The target is FlgN from Marinospirillum, a member of a family of flagellar export chaperones. The binder, a nanobody, sits against a largely helical surface that mixes hydrophobic and charged side chains.

Target sequence: MSTNSTQAFKDLLLVAIGNLKKLLQVVEQEYQLLQTGASDAEELEALTEKKNQLLQQIEVDVDQRKEFLKTQDLNPDMDGLESFFASLPEANAAALRKGWNQLISLLEKIHQQNNINGRLINRALQHFDVLLNAMQETQGKVRVYHPSGGAGDLNIPRNLGKA

Starting nanobody: QVQLQESGGGLVQPGGSLRLSCAASGLKYNIGVMSWYRQAPGKERELVATTGLSDGSTQYADSVKGRFTISRDNAKNTVSLQMNSLKPEDTAVYYCNLVNLDGFPKPDYWGQGTQVTVSS

Predicted complex (target, then binder):
Amino acid sequence: MSTNSTQAFKDLLLVAIGNLKKLLQVVEQEYQLLQTGASDAEELEALTEKKNQLLQQIEVDVDQRKEFLKTQDLNPDMDGLESFFASLPEANAAALRKGWNQLISLLEKIHQQNNINGRLINRALQHFDVLLNAMQETQGKVRVYHPSGGAGDLNIPRNLGKA
Amino acid sequence: QVQLQESGGGLVQPGGSLRLSCAASGLKYNIGVMSWYRQAPGKERELVATTGLSDGSTQYADSVKGRFTISRDNAKNTVSLQMNSLKPEDTAVYYCNLVNLDGFPKPDYWGQGTQVTVSS
């Protein structure tokens, strides 16, 4: 039971870490495009689609982690995970904790990079909205952009042609 | 379970200083990101400063760089915002925010806000 459950969790952890590494790579690529002022909507839309695909995979990873804890009769949260680690031999728990800490570091890095990217997008949208409103005042107002997507809005390329 | 309580807001003249504090009760793990946001009347809420709970990294909005400093004390579960050289445009309700990143997604936690008013 304990050896099989150690390996089962390790397998879930490695898949989740792999998906998070891919997501970090995508948000870093998004940053590079935003930094250069690249206005190629196709490149940004391709990154948005990949980001969405990875987020769906990460949701599956989270669901599998929660289901694993439930099969161990543990709460599907951090308290349950700590109880799981406490139930293992120390060497096994230490190894899994190293992988878990890597997963947490990736989540924090992704969040911070996504927040930076969101601020760059919002700045660009505010500048574009000011210019667009000035131009449209001579022709009449035809659209309203909405920045309520916040940091991490994956639909920004879709809003280029709509109000 | 987790509750955030801001304090330290008030009325101050331009050029003055204030120190905001956010006490996090019920925080069991030091994982995630804590941030200060602000919302002026008629405006959308905006990020002011942020700090990572595991690595201590910080980020600032351009409008406050060099004037505001975010710091944290994990032993007291508090995050502070030192605001110097305050300007009338800094007038807003300031909110503390916690994003839990412990691998089990949860909604953000928000404080109730503390009013900062900078007027001559």

All structures and binding effects here are computed, not measured. Numbering is sequential along each chain, with no antibody scheme. Mutations are always in the binder and are made on the template, the best design so far.

## Variant 1

Problem: CDR3 Asp102 packs on target Met78. Is Asp102Gly predicted to make the binder stick better?

Solution: Yes, predicted binding improves, and this becomes the template. Gly102 only grazes target Met78, Trp100 and Ile104, but the binder shifts, bringing framework Glu46 and Leu47 onto target Arg119, and Leu47 also onto Ile116. Removing the aspartate may allow this reseating.

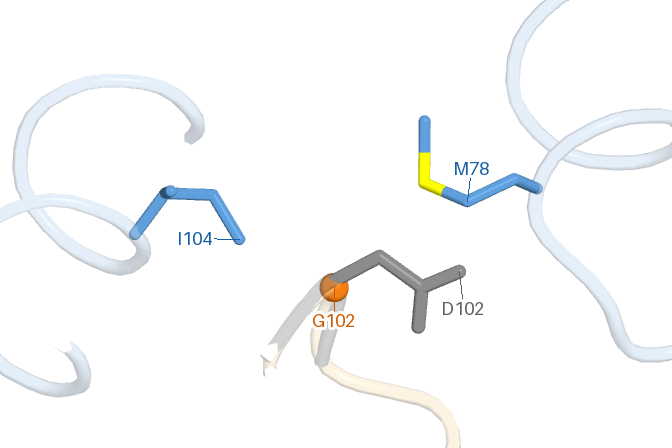
Asp102Gly near target Met78 and Ile104, with the old side chain gray, the new orange and the target blue. Throughout, dashed lines are the polar contacts of just the one model drawn; a bond that most other predictions lack is treated as absent in the text.

## Variant 2

Problem: CDR2 Leu53 grazes target Glu108. How does Leu53Ser stack up against the template?

Solution: Behind it in predicted binding. Ser53 hydrogen-bonds to Glu108, but framework contacts with target Asn115 and Arg119 disappear, perhaps outweighing the gain.

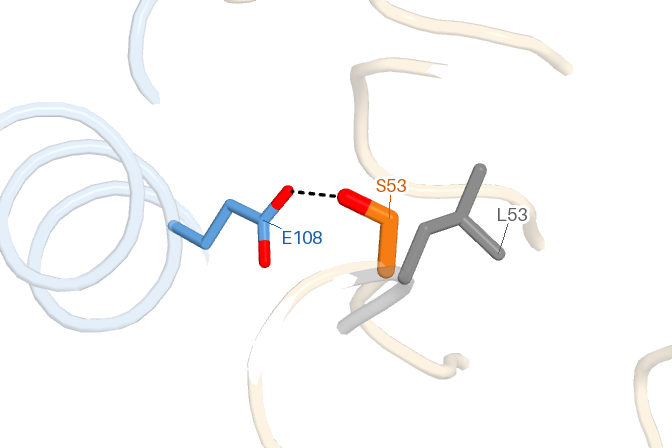
Leu53Ser beside target Glu108.

## Variant 3

Problem: In CDR1, Tyr29 contacts target Met78, Asp79 and Glu82, and the Gly32 backbone bonds to target Glu108. CDR2 Thr50 holds target Gln112. What is expected of Tyr29Asp/Gly32Asp/Thr50Arg?

Solution: Binding is likely much impaired, and no reliable pose emerges. Two new carboxylates facing acidic residues may be repelled, though no mutation is isolated.

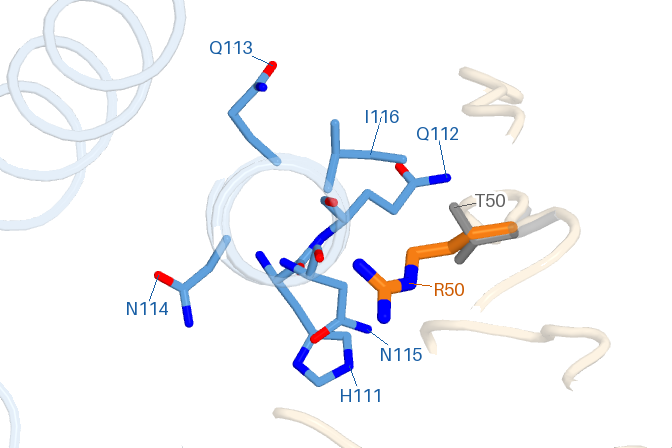
Thr50Arg overlaid on the template pose, near target His111, Gln112 and Asn115.

## Variant 4

Problem: CDR1 Ile31 packs on target Met78 and Ile104. Does Ile31Arg improve predicted binding?

Solution: No, it makes it worse. In a shifted pose, Arg31 keeps Ile104 and hydrogen-bonds to target Asn101, but leaves Met78. This greasy patch probably suits a compact hydrophobic residue better.

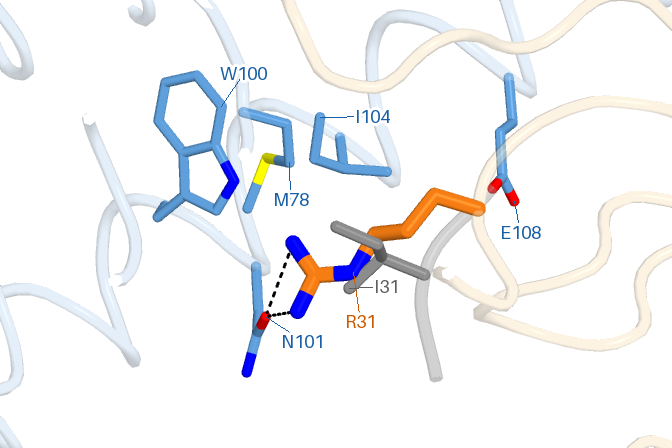
Ile31Arg near target Met78, Asn101 and Ile104.

## Variant 5

Problem: CDR2 Gly52 lightly touches target Glu108 and Gln112. How does Gly52Asn compare with the template?

Solution: It is predicted to fall behind. Asn52 packs on both and bonds to Gln112, but the binder moves, losing other hydrogen bonds to target Ser105, Gln112 and Arg119. Asparagine may be too large here.

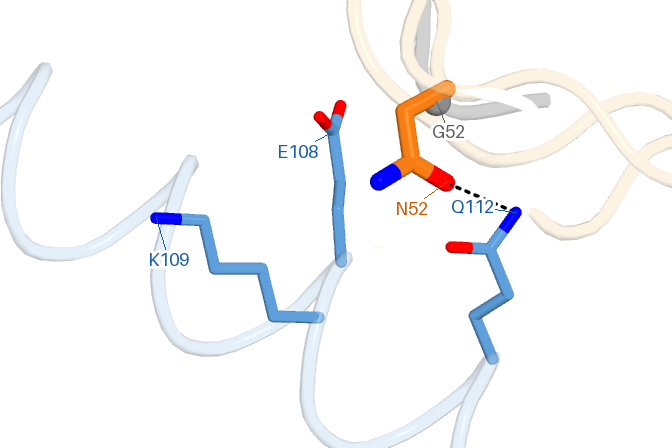
Gly52Asn near target Glu108, Lys109 and Gln112.

## Variant 6

Problem: Tyr29 lies on target Met78 and Glu82, CDR1 Val33 on target Glu108, His111 and Gln112, and CDR3 Val99 on His111. What is the expected outcome of Tyr29Asn/Val33Ile/Val99Ile?

Solution: Likely much weaker binding. Ile33 keeps its partners, but Asn29 loses steady contact, Ile99 barely reaches His111, and the shifted binder drops the salt bridge from its Lys28 to target Asp79. Losing the aromatic ring is one plausible cause.

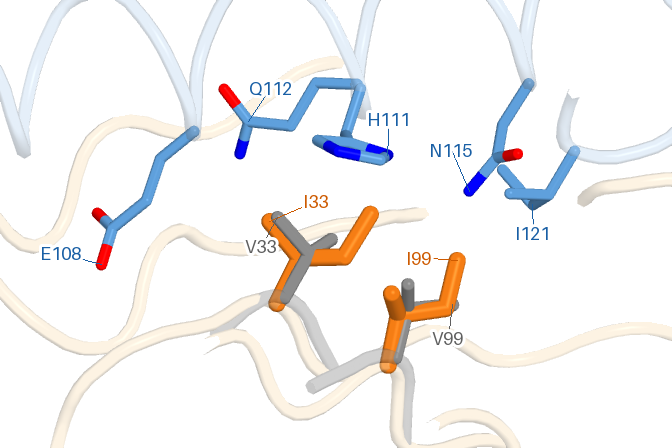
Val33Ile/Val99Ile near target Glu108, His111 and Gln112, with the template overlaid on the variant's pose.

## Variant 7

Problem: Leu53 grazes target Glu108, while CDR2 Asp55 sits near that like charge and bonds to target Ser105. CDR3 Leu101 packs on target Leu107, Glu108 and His111. Is Leu53Glu/Asp55Ser/Leu101Asp predicted to stick better?

Solution: No, predicted binding stays roughly where it was, and the template stands. Ser55 bonds to target Glu108 and Gln112, and the Glu53 backbone to Glu108, while Asp101 only brushes Leu107. Relief from repulsion may offset lost hydrophobic packing.

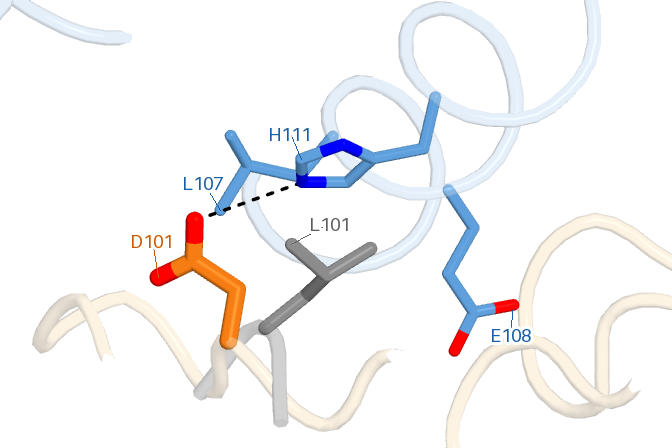
Leu101Asp near target Leu107, Glu108 and His111.

## Variant 8

Problem: Leu53 still just brushes target Glu108. How does Leu53Asp stack up?

Solution: Far behind in predicted binding. Asp53 gains a backbone bond to Glu108 but puts a like charge beside it, and binder Ile31 and Gly32 lose their contacts as the pose shifts. Repulsion is plausible; the earlier Glu53 was longer and came with Asp55 removed.

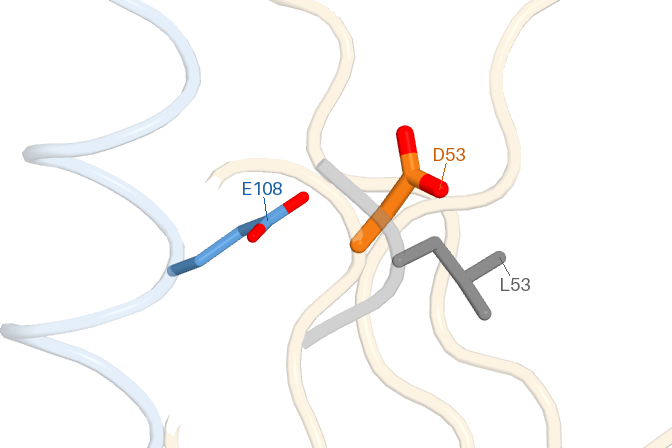
Leu53Asp beside target Glu108, with the template overlaid on the variant's pose.

## Variant 9

Problem: Gly32 bonds to target Glu108, and Gly102 grazes target Met78. CDR3 Phe104 nestles among target residues including Lys66, Leu69, Pro76, Met78 and Trp100. What is expected of Gly32Met/Gly102Val/Phe104Pro?

Solution: Binding is likely much impaired, with no dependable pose. Proline can hardly replace the broad packing of phenylalanine, although either glycine replacement could also contribute.

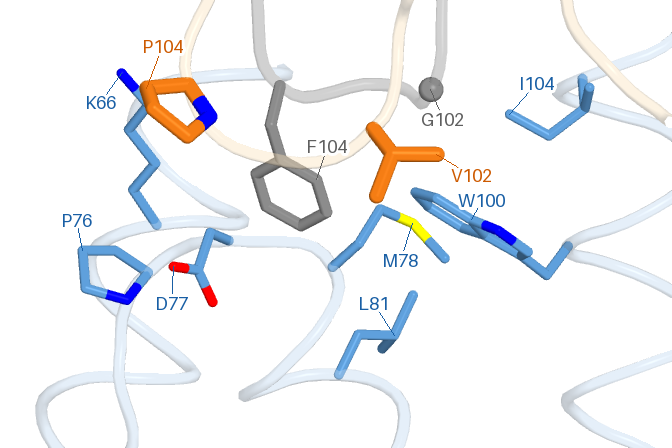
Phe104Pro/Gly102Val overlaid on the template pose, near target Pro76, Met78 and Trp100.

## Variant 10

Problem: Leu53, Ser54 and Asp55 all face target Glu108, which Ser54 holds through backbone and side-chain hydrogen bonds. Does Leu53Phe/Ser54Asp/Asp55Arg improve predicted binding?

Solution: No, it makes it far worse. In a shifted pose the Phe53 backbone bonds to Glu108, but Asp54 barely touches it and Arg55 finds no steady partner. Losing the serine's bonds may matter, since aspartate cannot donate as a hydroxyl does.

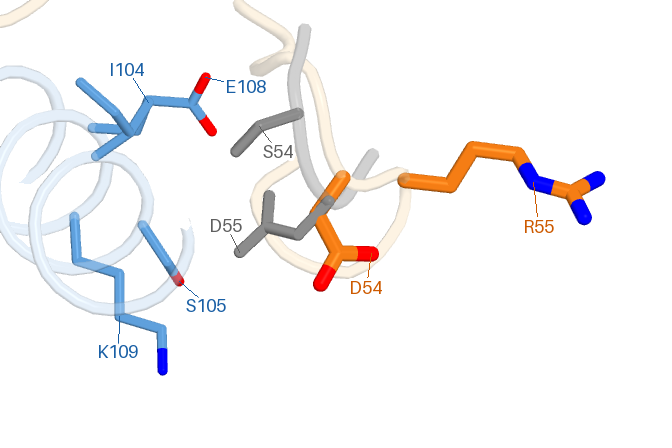
Ser54Asp/Asp55Arg near target Ser105, Glu108 and Lys109.

## Variant 11

Problem: Leu53 grazes target Glu108, Leu101 packs around target Leu107, and the CDR3 Gly103 backbone bonds to target Arg65. How does Leu53Phe/Leu101Arg/Gly103Glu compare?

Solution: It is predicted to fall far behind, without a trustworthy pose. Bulky, charged arginine may fit poorly beside Leu107, but the three effects cannot be separated.

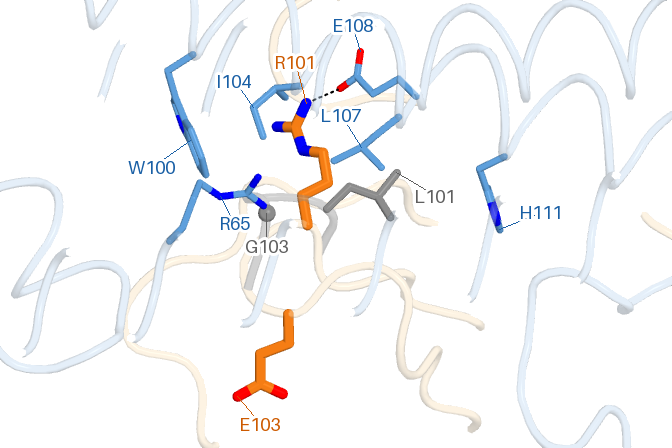
Leu101Arg/Gly103Glu near target Arg65, Leu107 and Glu108.

## Variant 12

Problem: Val99 packs on target His111, Gly102 grazes target Met78, and Gly103 bonds to target Arg65. What is the expected outcome of Val99Tyr/Gly102Glu/Gly103Asn?

Solution: Binding is likely improved, and this becomes the template. Tyr99 packs on His111, Glu102 brushes Met78, and Asn103 has no steady partner. An aromatic ring may suit the histidine, but the contacts do not clearly explain the gain.

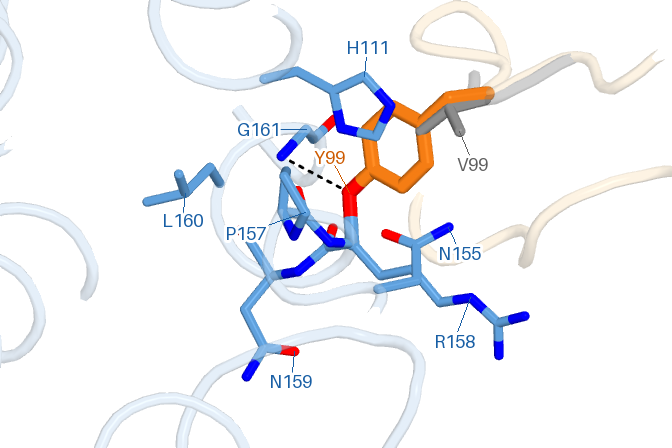
Val99Tyr near target His111 and Pro157, with the earlier binder overlaid on the variant's pose.

## Variant 13

Problem: The binder's own Asp108, in CDR3, has no steady target contact. Is Asp108Ser predicted to stick better?

Solution: No, predicted binding is about the same, so the template stays. The pose shifts, but Ser108 also lacks a partner, suggesting that this position contributes little.

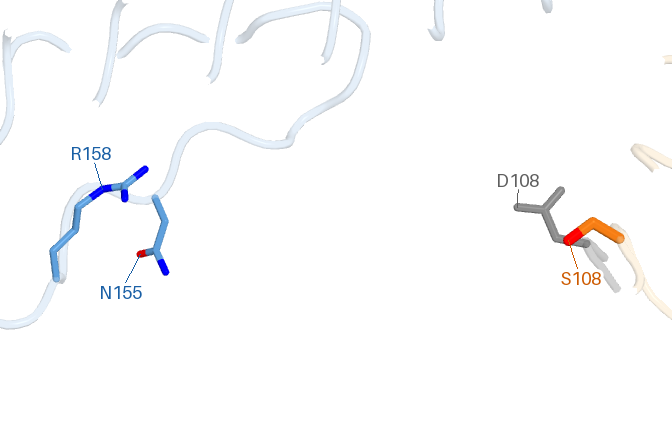
Binder Asp108Ser, shown with target Asn155 and Arg158.

## Variant 14

Problem: Val33 packs on target Glu108, His111 and Gln112, Leu53 grazes Glu108, and Leu101 rests on target Leu107. How does Val33Ile/Leu53Tyr/Leu101Ile stack up?

Solution: Far behind in the prediction, with no convincing pose. Added bulk or altered branching may crowd the target helix, though the cause is unresolved.

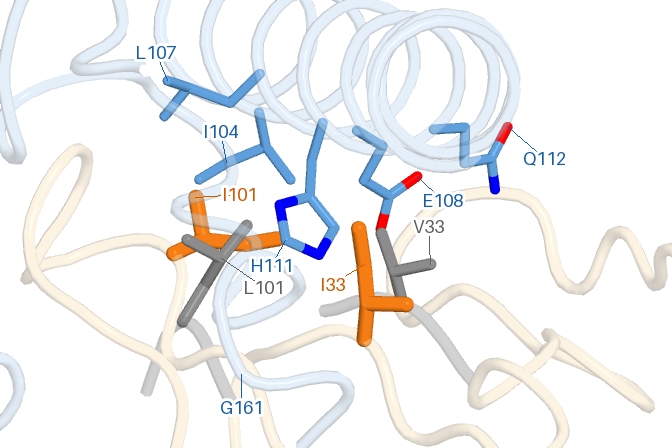
Leu101Ile/Val33Ile near target Leu107, Glu108 and His111.

## Variant 15

Problem: Tyr29 packs on target Met78 and Glu82 and bonds to Asp79. Gly52 grazes target Glu108 and Gln112, and CDR3 Pro105 now has no steady contact. What is expected of Tyr29Phe/Gly52Ala/Pro105Ser?

Solution: Binding is likely improved, making this the template. Phe29 packs on all three of the tyrosine's partners, Ala52 packs on Glu108, and Ser105 brushes target Lys66. Snugger packing may outweigh several lost polar contacts, but the credit cannot be divided.

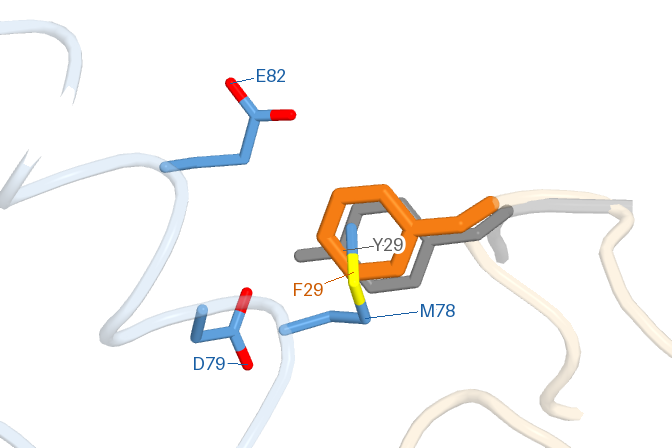
Tyr29Phe near target Met78, Asp79 and Glu82.

## Variant 16

Problem: Glu102 now packs on target Met78, and their backbones share a hydrogen bond. Does Glu102Leu improve predicted binding?

Solution: No, it makes it far worse. Leu102 still packs on Met78, but the backbone bond goes and the binder shifts, breaking the bond from its Leu47 to target Arg119. Loop geometry may matter more here than hydrophobicity.

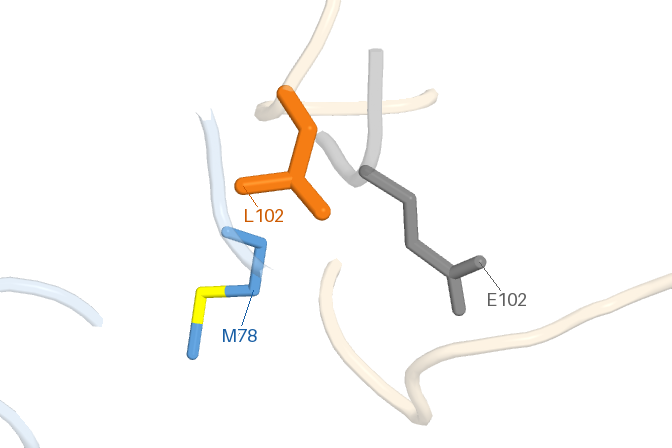
Glu102Leu beside target Met78, with the template overlaid on the variant's pose.

## Variant 17

Problem: Gly32 bonds to target Glu108, Asp55 lies near it, and binder Ser105 brushes target Lys66. How does Gly32Leu/Asp55Phe/Ser105Trp compare?

Solution: It is predicted to fall far behind, with no reliable pose. All three add bulk. Every variant replacing Gly32 loses its pose, hinting at tight space there, though none changes it alone.

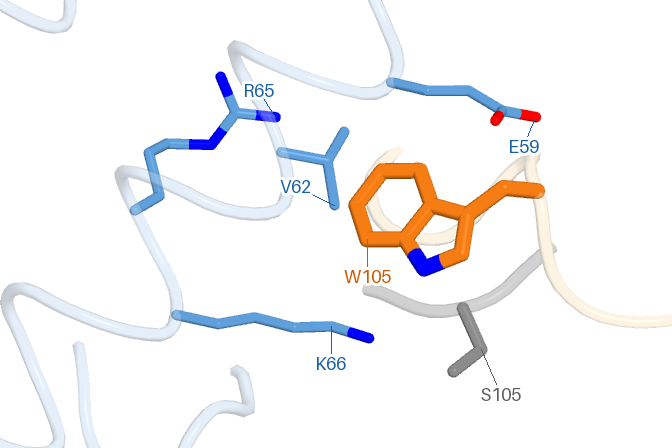
Ser105Trp overlaid on the template pose, near target Val62, Arg65 and Lys66.

## What the target wants

The best design is variant 15, which carries Tyr29Phe/Gly52Ala/Val99Tyr/Asp102Glu/Gly103Asn/Pro105Ser relative to the start. It is predicted to bind far better, with a confidently modelled interface.

Final nanobody: QVQLQESGGGLVQPGGSLRLSCAASGLKFNIGVMSWYRQAPGKERELVATTALSDGSTQYADSVKGRFTISRDNAKNTVSLQMNSLKPEDTAVYYCNLYNLENFSKPDYWGQGTQVTVSS

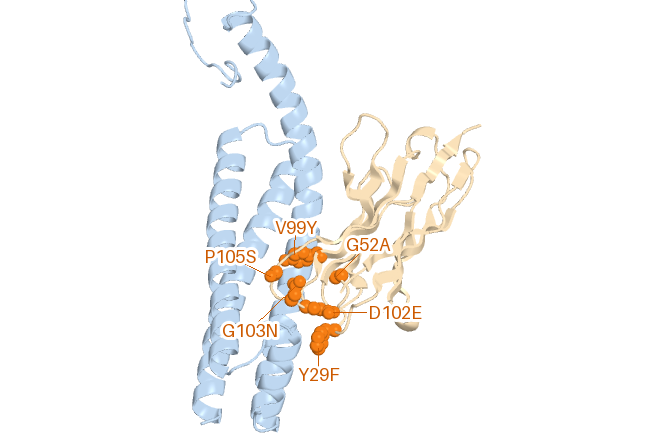
The final complex, with the target pale blue, the binder pale orange and side chains that differ from the start as orange spheres.

The predictions favor covering target Met78, Trp100, Ile104 and Leu107 with hydrophobic side chains: an aromatic ring at binder position 29, plus Ile31, Leu101 and Phe104. Beside these, binder Lys28 pairs with target Asp79, and Glu102 bonds to the Met78 backbone.

Around target Glu108 and Gln112, they favor small binder residues: Gly32, Val33, Ala52 and the hydrogen-bonding Ser54. Further along that helix, binder Tyr99 meets target His111, while framework Tyr37, Glu46 and Leu47 hold target Asn115, Ile116 and Arg119.

Single mutations argue against arginine at binder position 31, asparagine at 52, serine or aspartate at 53, and leucine at 102. Combined mutations suggest, less firmly, keeping Gly32 and the rings at 29 and 104. A new hydrogen bond is not favored when it costs established contacts elsewhere.